The target is a DUF3127 domain-containing protein from an unclassified member of the Bacteroidota.

Target sequence: MAYQVQGKLLEKYETQVVNERFRKRELVLQYDENPNFSQFIKFELKQDRCSLLDNFAIGDKIEVNFNLTGRKWINKEGKVVYFTTLDAWKITALSAPAVENIENSETVQSQEVVNSNLAPESGKGDDLPF

Starting binder: SEKALEAFTQEIFDEAMEILLKDGAYITIQGREEAAAQFVMKAFPGGLMSLDEALEVVIKNISPKVFPRTKRRLERLLRLLRAAKRAAQ

Backbone model:
């Protein structure tokens, strides 16, 4: 089943060449369930999908489409361990910081704010620089 | 015998998991868990790699200067697996 989530690109790791047949790349998304409660979610890009991250920078607001992948392992003592990986297959930019102008609607969303995941506390009020 | 090879391959996989989770090729507990997760997701049926390939990858990433015993134990498992595959041919 395919899933998607929106957030801020927090970490962008380099592509790891695992061997001559396999490569992977990892990213961490900051997903805020609400202003006071952030989740930090790691995703894996495999093979040719590693390049999907090339056009994004830390701090970008993005949507990640992913699949759930998991394995079960039972050790010699009968204890069960589960492993889960979030396999990203598409990354898209959310509307530009200029959330703006998609239509020239002059909504003062203040282009918000994307400043940082902690932008609200940047000390200068979140309004206009003027 | 194909069943015997499959059972032995499972034993090698289980022992490699024990080494990765308990002996540690990394200083932190988080690093051990990440290495084990990557190994299991790569090597299990339906993964991207055979068990041989997954073992080679994890062994290559272990520093022989910092974790020589862990590296040697995994190398031994790889040799045993290869020998069993040759014997089953």
């Amino acid at each position: 089943m395919a899933y998607q989530v929106q957030g801020k690109l927090l970490e962008k790791y380099e592509t790891q060449v695992v061997n001559e047949r396999f490569r992977k790349r990892e990213l961490v998304l900051q997903y805020d369930e609400n202003p006071n409660f952030s989740q930090f979610i790691k995703f894996e890009l495999k093979q040719d999908r590693c390049s999907l991250l090339d056009n994004f920078a830390i701090g970008d607001k993005i949507e990640v489409n992913f699949n759930l992948t998991g394995r079960k392992w039972i050790n010699k003592e009968g204890k069960v361990v589960y492993f889960t990986t979030l396999d990203a297959w598409k990354i898209t930019a959310l509307s530009a910081p200029a959330v703006e102008n998609i239509e020239n609607s002059e909504t003062v969303q203040s282009q918000e704010v994307v400043n940082s995941n902690l932008a609200p506390e940047s000390g200068k009020g979140d309004d206009l620089p003027f | 015998s194909e069943k015997a090879l499959e059972a032995f391959t499972q034993e090698i996989f289980d022992e490699a998991m024990e080494i990765l989770l308990k002996d540690g090729a990394y200083i932190t507990i988080q690093g051990r868990e990440e290495a084990a997760a990557q190994f299991v997701m790569k090597a299990f049926p339906g993964g991207l790699m055979s068990l041989d390939e997954a073992l080679e990858v994890v062994i290559k990433n272990i520093s022989p200067k910092v974790f020589p015993r862990t590296k040697r134990r995994l190398e031994r498992l790889l040799r045993l697996l290869r020998a069993a595959k040759r014997a089953a041919q």

All structures and outcomes described here were computed by a structure prediction model; no binding was measured in any assay.

The first candidate placed methionine in place of Asp14, in the binder's first helix. The modelled interface deteriorated. In the baseline, Asp14 formed a hydrogen bond with the target's Trp73, a large aromatic residue that several side chains of this helix also touched. Met14 had no confidently predicted position. Methionine cannot form the hydrogen bond that aspartate made, and that loss probably contributed to the result. The baseline kept Asp14.

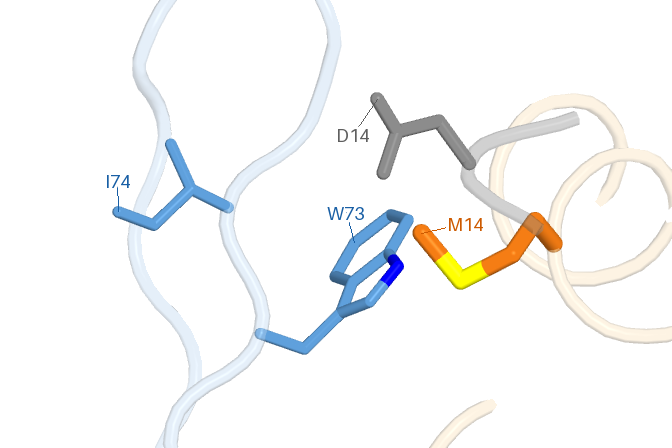
Close-up of methionine in place of Asp14, near the target's Trp73 and Ile74; the old side chain is gray, the new one orange and the target's residues blue. Dashes in these pictures mark polar contacts in a single prediction; the text counts only contacts that most of the models share.

The next candidate carried leucine in place of Ala43, in the second helix. The modelled interface improved greatly. Ala43 had made no steady contact with the target, whereas Leu43 lay against the target's Phe22. Elsewhere, the binder's Ile29 came to rest on Val18 and Gln30 on Gln16, while Arg32 came near Lys42 of the target, a pairing of like charges. The likely reason is size: leucine offers a larger nonpolar surface to the aromatic ring than alanine can. Leu43 was carried forward into the baseline.

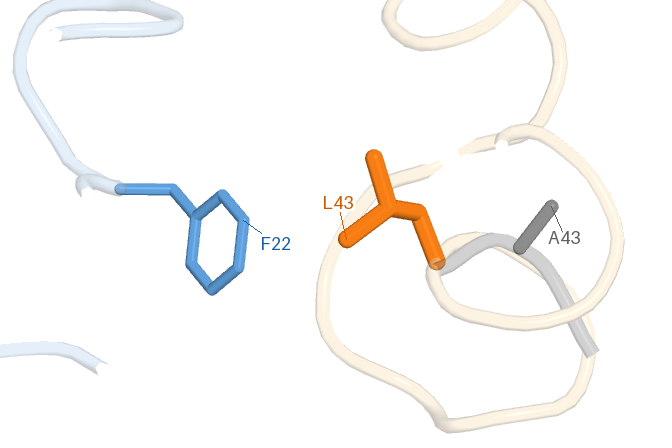
Close-up of leucine in place of Ala43, with the target's Phe22.

A change in a binder loop followed, proline in place of Ser63. The modelled interface stayed about the same. Neither Ser63 nor Pro63 had a steady contact with the target, so the change had little opportunity to act on the interface directly. The baseline retained Ser63.

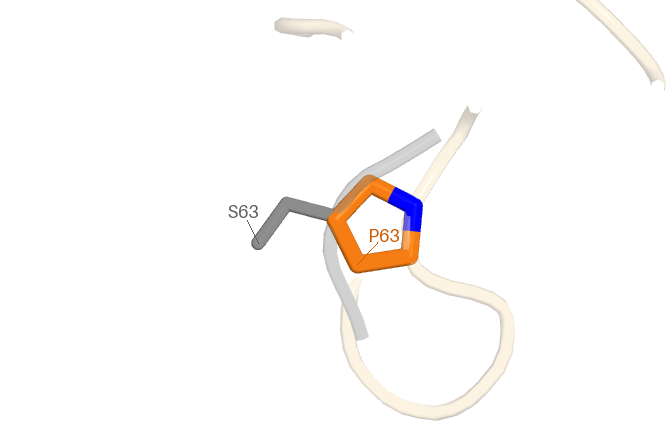
Close-up of proline in place of Ser63, where no target residue is close enough to be drawn.

Another candidate had lysine in place of Glu34, in the binder's second strand. With this reversal of charge, the modelled interface deteriorated sharply. Glu34 had formed a salt bridge with the target's Lys24, although it also sat near Glu44, a like charge. Lys34 formed a salt bridge with Glu26 of the target but lay close to both Lys24 and Lys42. The predicted pose shifted, and the binder's Ile29 and Ala37 lost their contacts with Val18 and Phe83. Repulsion between the new lysine and the two target lysines probably outweighed the one new salt bridge. Glu34 remained in the baseline.

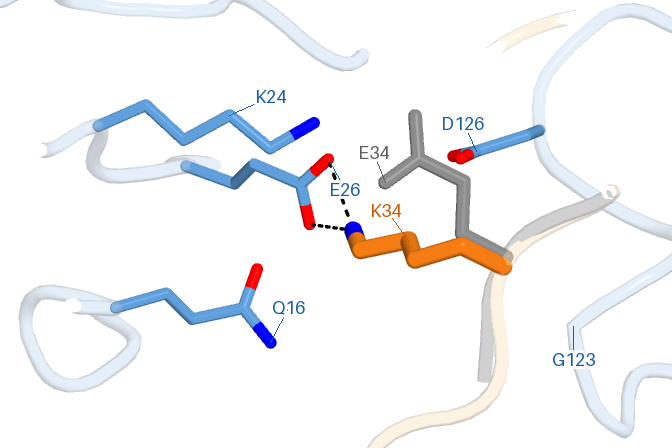
Close-up of lysine in place of Glu34, with the old binder laid onto the new pose and the target's Gln16, Lys24, Glu26, Gly123 and Asp126 drawn.

Two changes were then made together: leucine in place of Ile29, in the first strand, and methionine in place of Gln38, in the second helix. The modelled interface deteriorated sharply. Ile29 had rested on the target's Gln16 and Val18 and made a hydrogen bond to Gln16 through its own backbone; Leu29 had no steady contact. The side chain of Gln38 had touched Phe83 and formed hydrogen bonds with the backbone of Thr84 and with Thr85. Met38 instead met Val18 and Phe130 in a shifted pose. Contacts from the binder's Phe13, Gln30 and Arg32 were lost as well, while Lys22 gained a salt bridge with the target's Glu77. Methionine cannot replace glutamine's hydrogen bonds, but the pair does not show which change did more harm. Neither was kept.

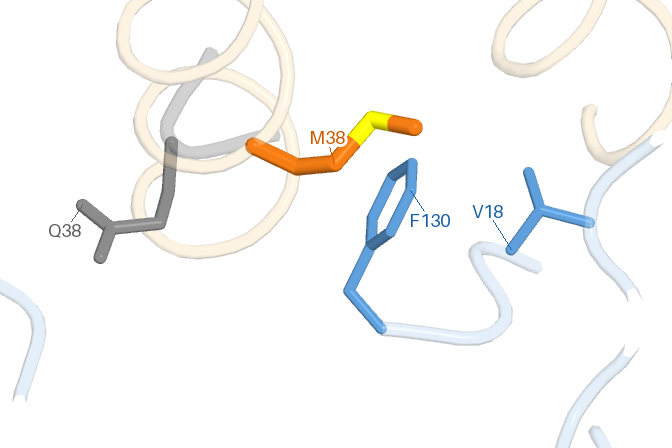
Close-up of methionine in place of Gln38, with the old binder laid onto the new pose and the target's Val18 and Phe130 drawn.

A further pair combined glycine in place of Ala37, in the second helix, with glutamine in place of Met49, in a loop. The modelled interface deteriorated sharply. Ala37 had touched the target's Phe83, and Met49 had touched Phe22. Neither replacement was positioned with confidence. Both changes removed nonpolar side-chain surface that had faced an aromatic residue, which may explain the result, though their separate effects are unknown. Ala37 and Met49 stayed in the baseline.

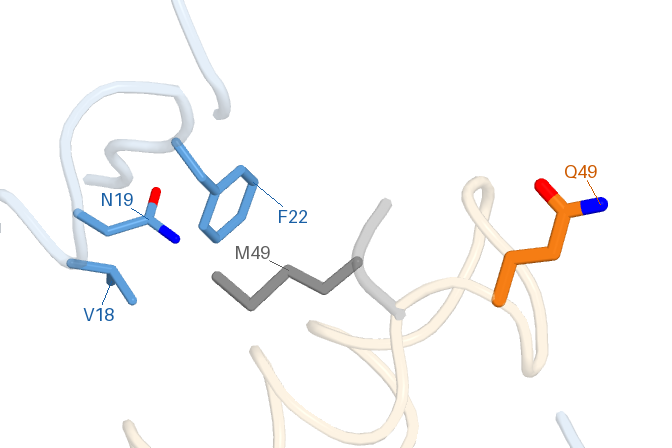
Close-up of glutamine in place of Met49, with the variant laid onto the earlier design's pose and the target's Val18, Asn19 and Phe22 drawn.

Phenylalanine in place of Leu21, in the first helix, was a change from one nonpolar side chain to a larger, aromatic one. The modelled interface deteriorated. Leu21 had lain against the target's Trp73; Phe21 kept that contact and added one with Val81, while the binder's Glu18 gained a contact with Asn75. The contacts alone therefore do not explain the decline. The larger ring may simply have been harder to accommodate. The baseline held on to Leu21.

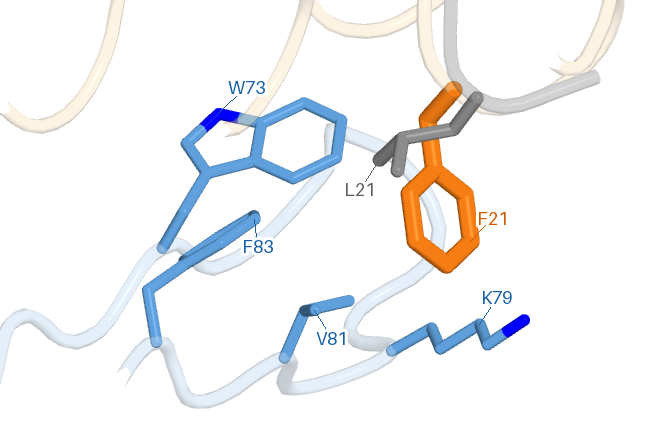
Close-up of phenylalanine in place of Leu21, with the target's Trp73, Lys79, Val81 and Phe83.

In the loop after the second helix, one candidate had glycine in place of Pro45. The modelled interface was essentially unchanged. Pro45 had been only marginally in contact with the target's Arg71, whereas Gly45 formed a hydrogen bond to it through its backbone. Nearby, the binder's Phe39 gained a contact with Lys24, and Lys42 exchanged its contact with Thr85 for one with Phe22. These small gains and losses may have offset one another. Pro45 was retained.

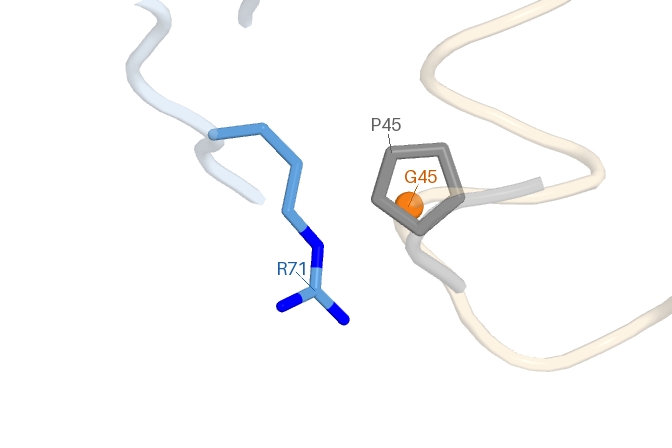
Close-up of glycine in place of Pro45, with the target's Arg71.

Back in the first helix, glutamine in place of Phe13 exchanged an aromatic side chain for a polar one. The modelled interface held about level. Phe13 had rested on the target's Trp73, and Gln13 made no steady contact. Other binder residues also touched Trp73, which may be why losing this one contact mattered little. Phe13 remained in the baseline.

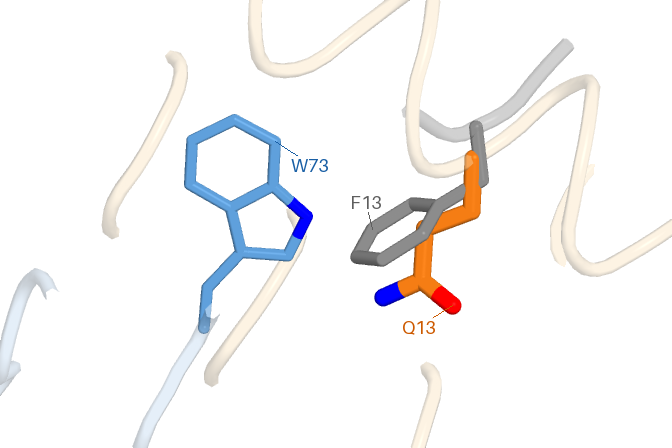
Close-up of glutamine in place of Phe13, with the target's Trp73.

Two helix positions were changed together in another candidate, with aspartate in place of Leu21 and leucine in place of Ala37. The modelled interface deteriorated sharply. Leu21 had touched the target's Trp73 and Ala37 had touched Phe83, but neither new side chain was placed with confidence. Aspartate brings a charge to a position that had made a nonpolar contact, and leucine is bulkier than alanine; either could have done the damage, and the pair cannot separate them. Both original residues stayed.

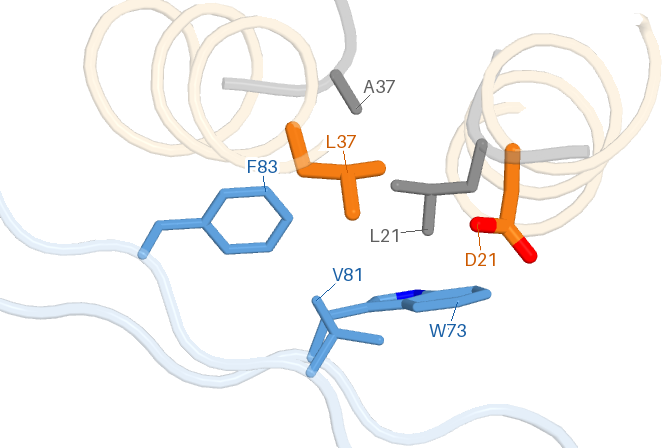
Close-up of aspartate in place of Leu21 and leucine in place of Ala37, with the variant laid onto the earlier design's pose and the target's Trp73, Val81 and Phe83 drawn.

The following pair put leucine in place of Arg32, in the second strand, and tyrosine in place of Lys42, in the second helix. The modelled interface deteriorated sharply. Arg32 had touched the target's Tyr13 and Gln16 and formed a salt bridge with Glu26, despite lying near Lys42 of the target. The binder's own Lys42 had formed a salt bridge with Glu44 and touched Thr85, while sitting near the like charge of Lys24. Neither Leu32 nor Tyr42 had a confident position. Both changes gave up a positive charge that had been paired with a target glutamate, but their effects could not be told apart here. Neither was carried forward.

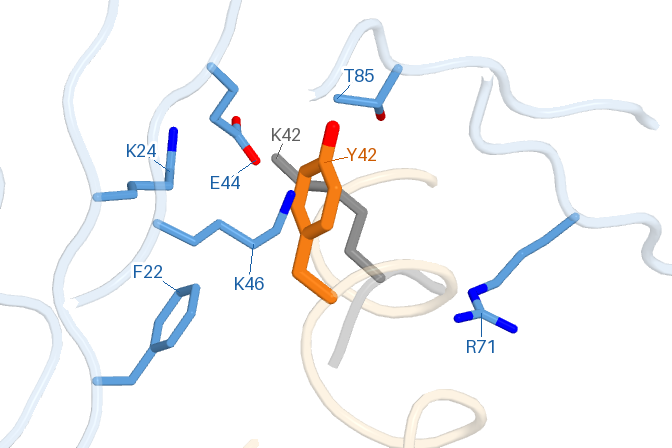
Close-up of tyrosine in place of the binder's Lys42, with the variant laid onto the earlier design's pose and the target's Phe22, Lys24, Glu44, Lys46, Arg71 and Thr85 drawn.

Leucine in place of Arg32 was then modelled by itself. The modelled interface again deteriorated sharply, so this change was enough to cause a large decline without the tyrosine. The salt bridge with the target's Glu26 and the contacts with Tyr13 and Gln16 were no longer confidently predicted. Leucine has no charge to offer Glu26, a plausible reason for the loss. Arg32 stayed in the baseline.

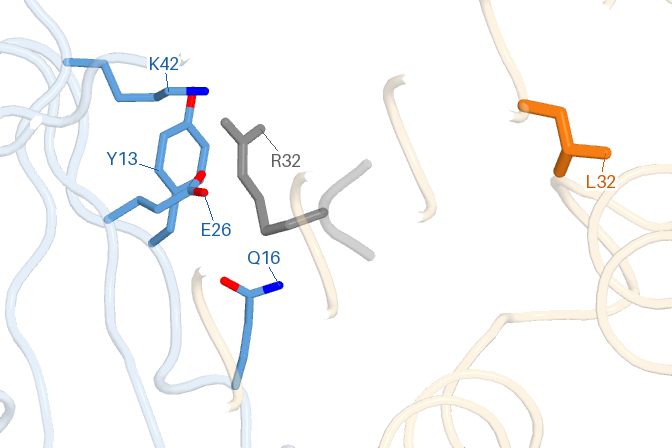
Close-up of leucine in place of Arg32, with the variant laid onto the earlier design's pose and the target's Tyr13, Gln16, Glu26 and Lys42 drawn.

In the third helix, a candidate carried tryptophan in place of Val57. The modelled interface deteriorated sharply. Val57 had rested on the target's Val18, and Trp57 did so too. Around it, however, Ile29 lost its contact with Val18 and Arg32 its contact with Gln16, although the backbone of Pro45 gained a hydrogen bond to Arg71. Tryptophan is much larger than valine, and its bulk may have disturbed these neighboring contacts. Val57 was kept.

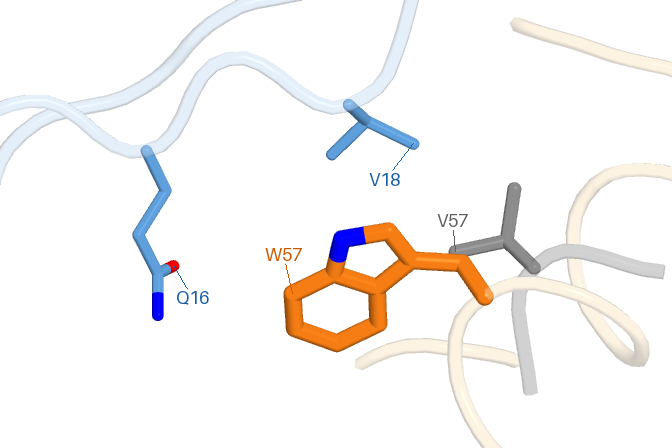
Close-up of tryptophan in place of Val57, with the target's Gln16 and Val18.

Position 43 was revisited with glycine in place of Leu43. The modelled interface deteriorated sharply. Leu43 had lain against the target's Phe22, and Gly43 had no confident position. Glycine has no side chain to fill that space, in keeping with the earlier difference between alanine and leucine. Leu43 remained.

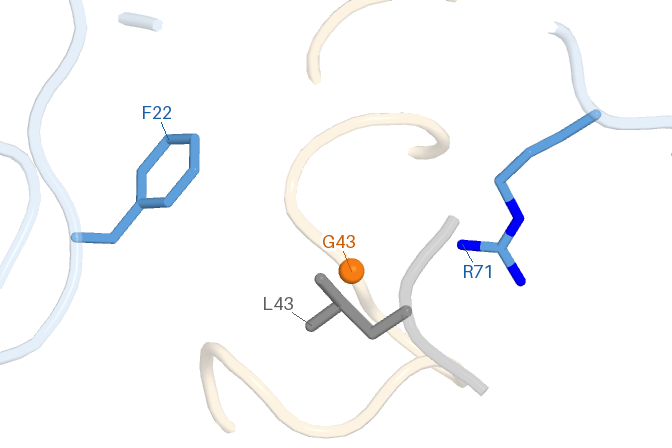
Close-up of glycine in place of Leu43, with the target's Phe22 and Arg71.

Asparagine in place of Arg32 was a polar alternative at a position already tested with leucine. The modelled interface deteriorated, though less than with leucine. Asn32 kept the contacts with the target's Tyr13 and Gln16 and formed hydrogen bonds with Gln16 and Glu26, but the salt bridge with Glu26 was gone. The binder's Leu21 and Met49 also gained contacts, with Val81 and Val18. An uncharged side chain probably compensated only in part for arginine's charge. The baseline kept Arg32.

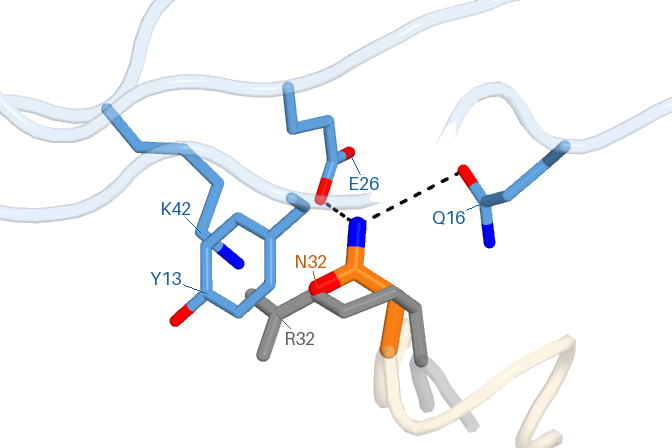
Close-up of asparagine in place of Arg32, with the target's Tyr13, Gln16, Glu26 and Lys42.

One first-helix candidate had phenylalanine in place of Met17. The modelled interface deteriorated sharply. Met17 had touched two aromatic target residues, Trp73 and Phe83, while Phe17 was not confidently placed. A rigid ring may suit this space less well than methionine's flexible chain. Met17 was retained.

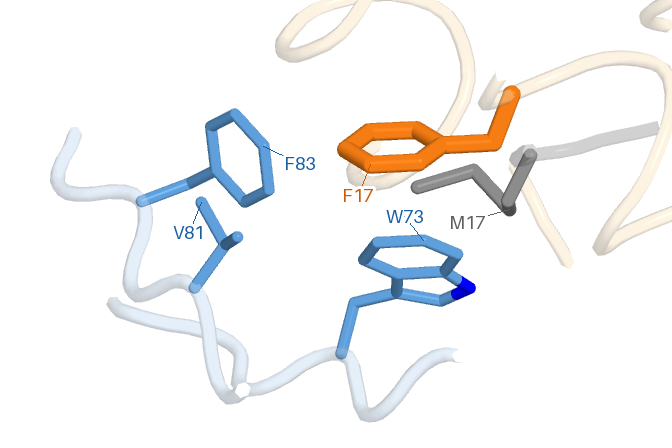
Close-up of phenylalanine in place of Met17, with the target's Trp73, Val81 and Phe83.

Two asparagines were then introduced together, one in place of Gln30, in a loop, and one in place of the binder's Lys42, in the second helix. The modelled interface improved. Gln30 had touched the target's Gln16; Asn30 kept that contact and added a side-chain hydrogen bond to the backbone of Thr15. Lys42 had formed a salt bridge with Glu44 but sat near the like charge of Lys24, and Asn42 gave up both in favor of a hydrogen bond with Thr85. Relief from repulsion at Lys24 may have helped, but the two changes were not separated, so neither can be credited alone. Both were carried forward, joining Leu43 in the baseline.

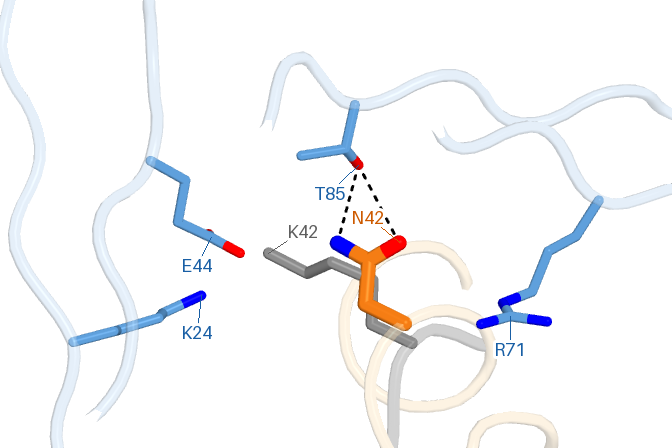
Close-up of asparagine in place of the binder's Lys42, with the target's Lys24, Glu44, Arg71 and Thr85.

A candidate built on that baseline combined histidine in place of Arg32 with aspartate in place of Phe39, in the second helix. The modelled interface deteriorated sharply. His32 still touched the target's Tyr13 and formed a hydrogen bond with Glu26, but the salt bridge and the contact with Gln16 were lost. Phe39 had rested on Val18; Asp39 formed a salt bridge with Lys24 instead. That new charge pairing evidently did not make up for what was lost, though the shares of the two changes are unknown. Arg32 and Phe39 stayed.

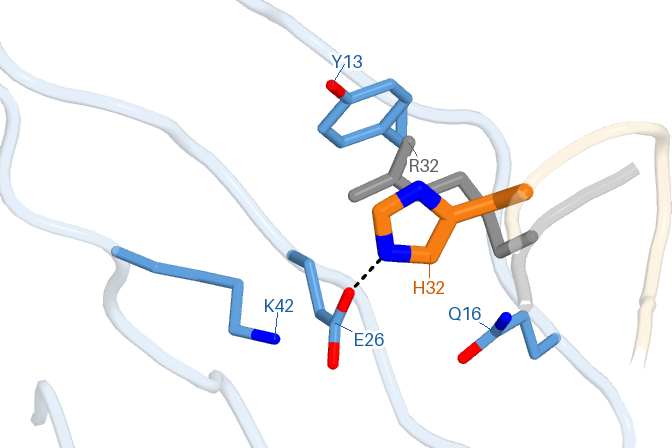
Close-up of histidine in place of Arg32, with the target's Tyr13, Gln16, Glu26 and Lys42.

Phenylalanine in place of Met17 appeared again, this time with serine in place of Asn42. The modelled interface deteriorated. Phe17 now touched both Trp73 and Phe83 of the target, as Met17 had, but Ser42 lacked the hydrogen bond that Asn42 had formed with Thr85. The binder's Ala37 also lost its contact with Phe83, and Glu18 came near the like charge of Glu77. Serine's shorter side chain may have failed to reach Thr85, but how much this added to the effect of Phe17 is unclear. Neither change was adopted.

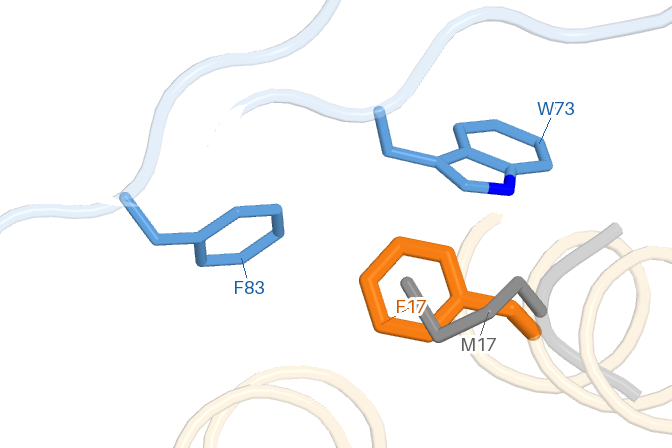
Close-up of phenylalanine in place of Met17, with the target's Trp73 and Phe83.

The best candidate overall was therefore the baseline carrying Asn30, Asn42 and Leu43, whose modelled interface was greatly improved over that of the starting binder.

Best design: SEKALEAFTQEIFDEAMEILLKDGAYITINGREEAAAQFVMNLFPGGLMSLDEALEVVIKNISPKVFPRTKRRLERLLRLLRAAKRAAQ

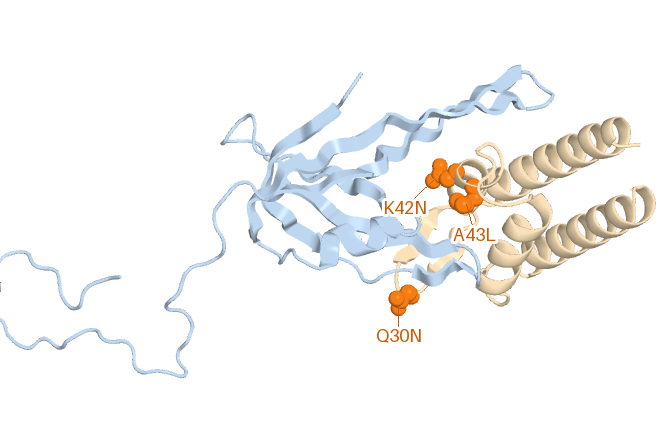
The whole complex of the best design, with the target in pale blue, the binder in pale orange and the side chains that differ from the starting binder as orange spheres.

Taken together, the predictions favor a binder that offers this target well-sized nonpolar side chains with matched charges beside them. The clearest case is position 43, where leucine against the target's Phe22 was favored over both alanine and glycine. Facing Trp73 and Phe83, the predictions favor methionine at position 17 and leucine at 21 over phenylalanine, and valine at 57, against Val18, over tryptophan; a larger ring was no advantage at any of the three. Alanine at 37 also seems best left alone, although glycine and leucine there were each tested only alongside another change. Phe13 appears dispensable despite its contact with Trp73, while Asp14, which forms a hydrogen bond with the same residue, is worth keeping.

Among the charged positions, arginine at 32 is favored opposite Glu26: leucine and asparagine each weakened the predicted interface on their own, and histidine did no better in a pair. Glutamate at 34 suits the lysines around Lys24, where a positive charge should be avoided. Asparagines at 30 and 42 are favored as a pair, with their individual shares unresolved. Ile29, Gln38, Phe39 and Met49 are sensibly retained, but more cautiously, since each was changed only in combination. Positions 45 and 63 tolerated the single changes tried there and offer little evident leverage.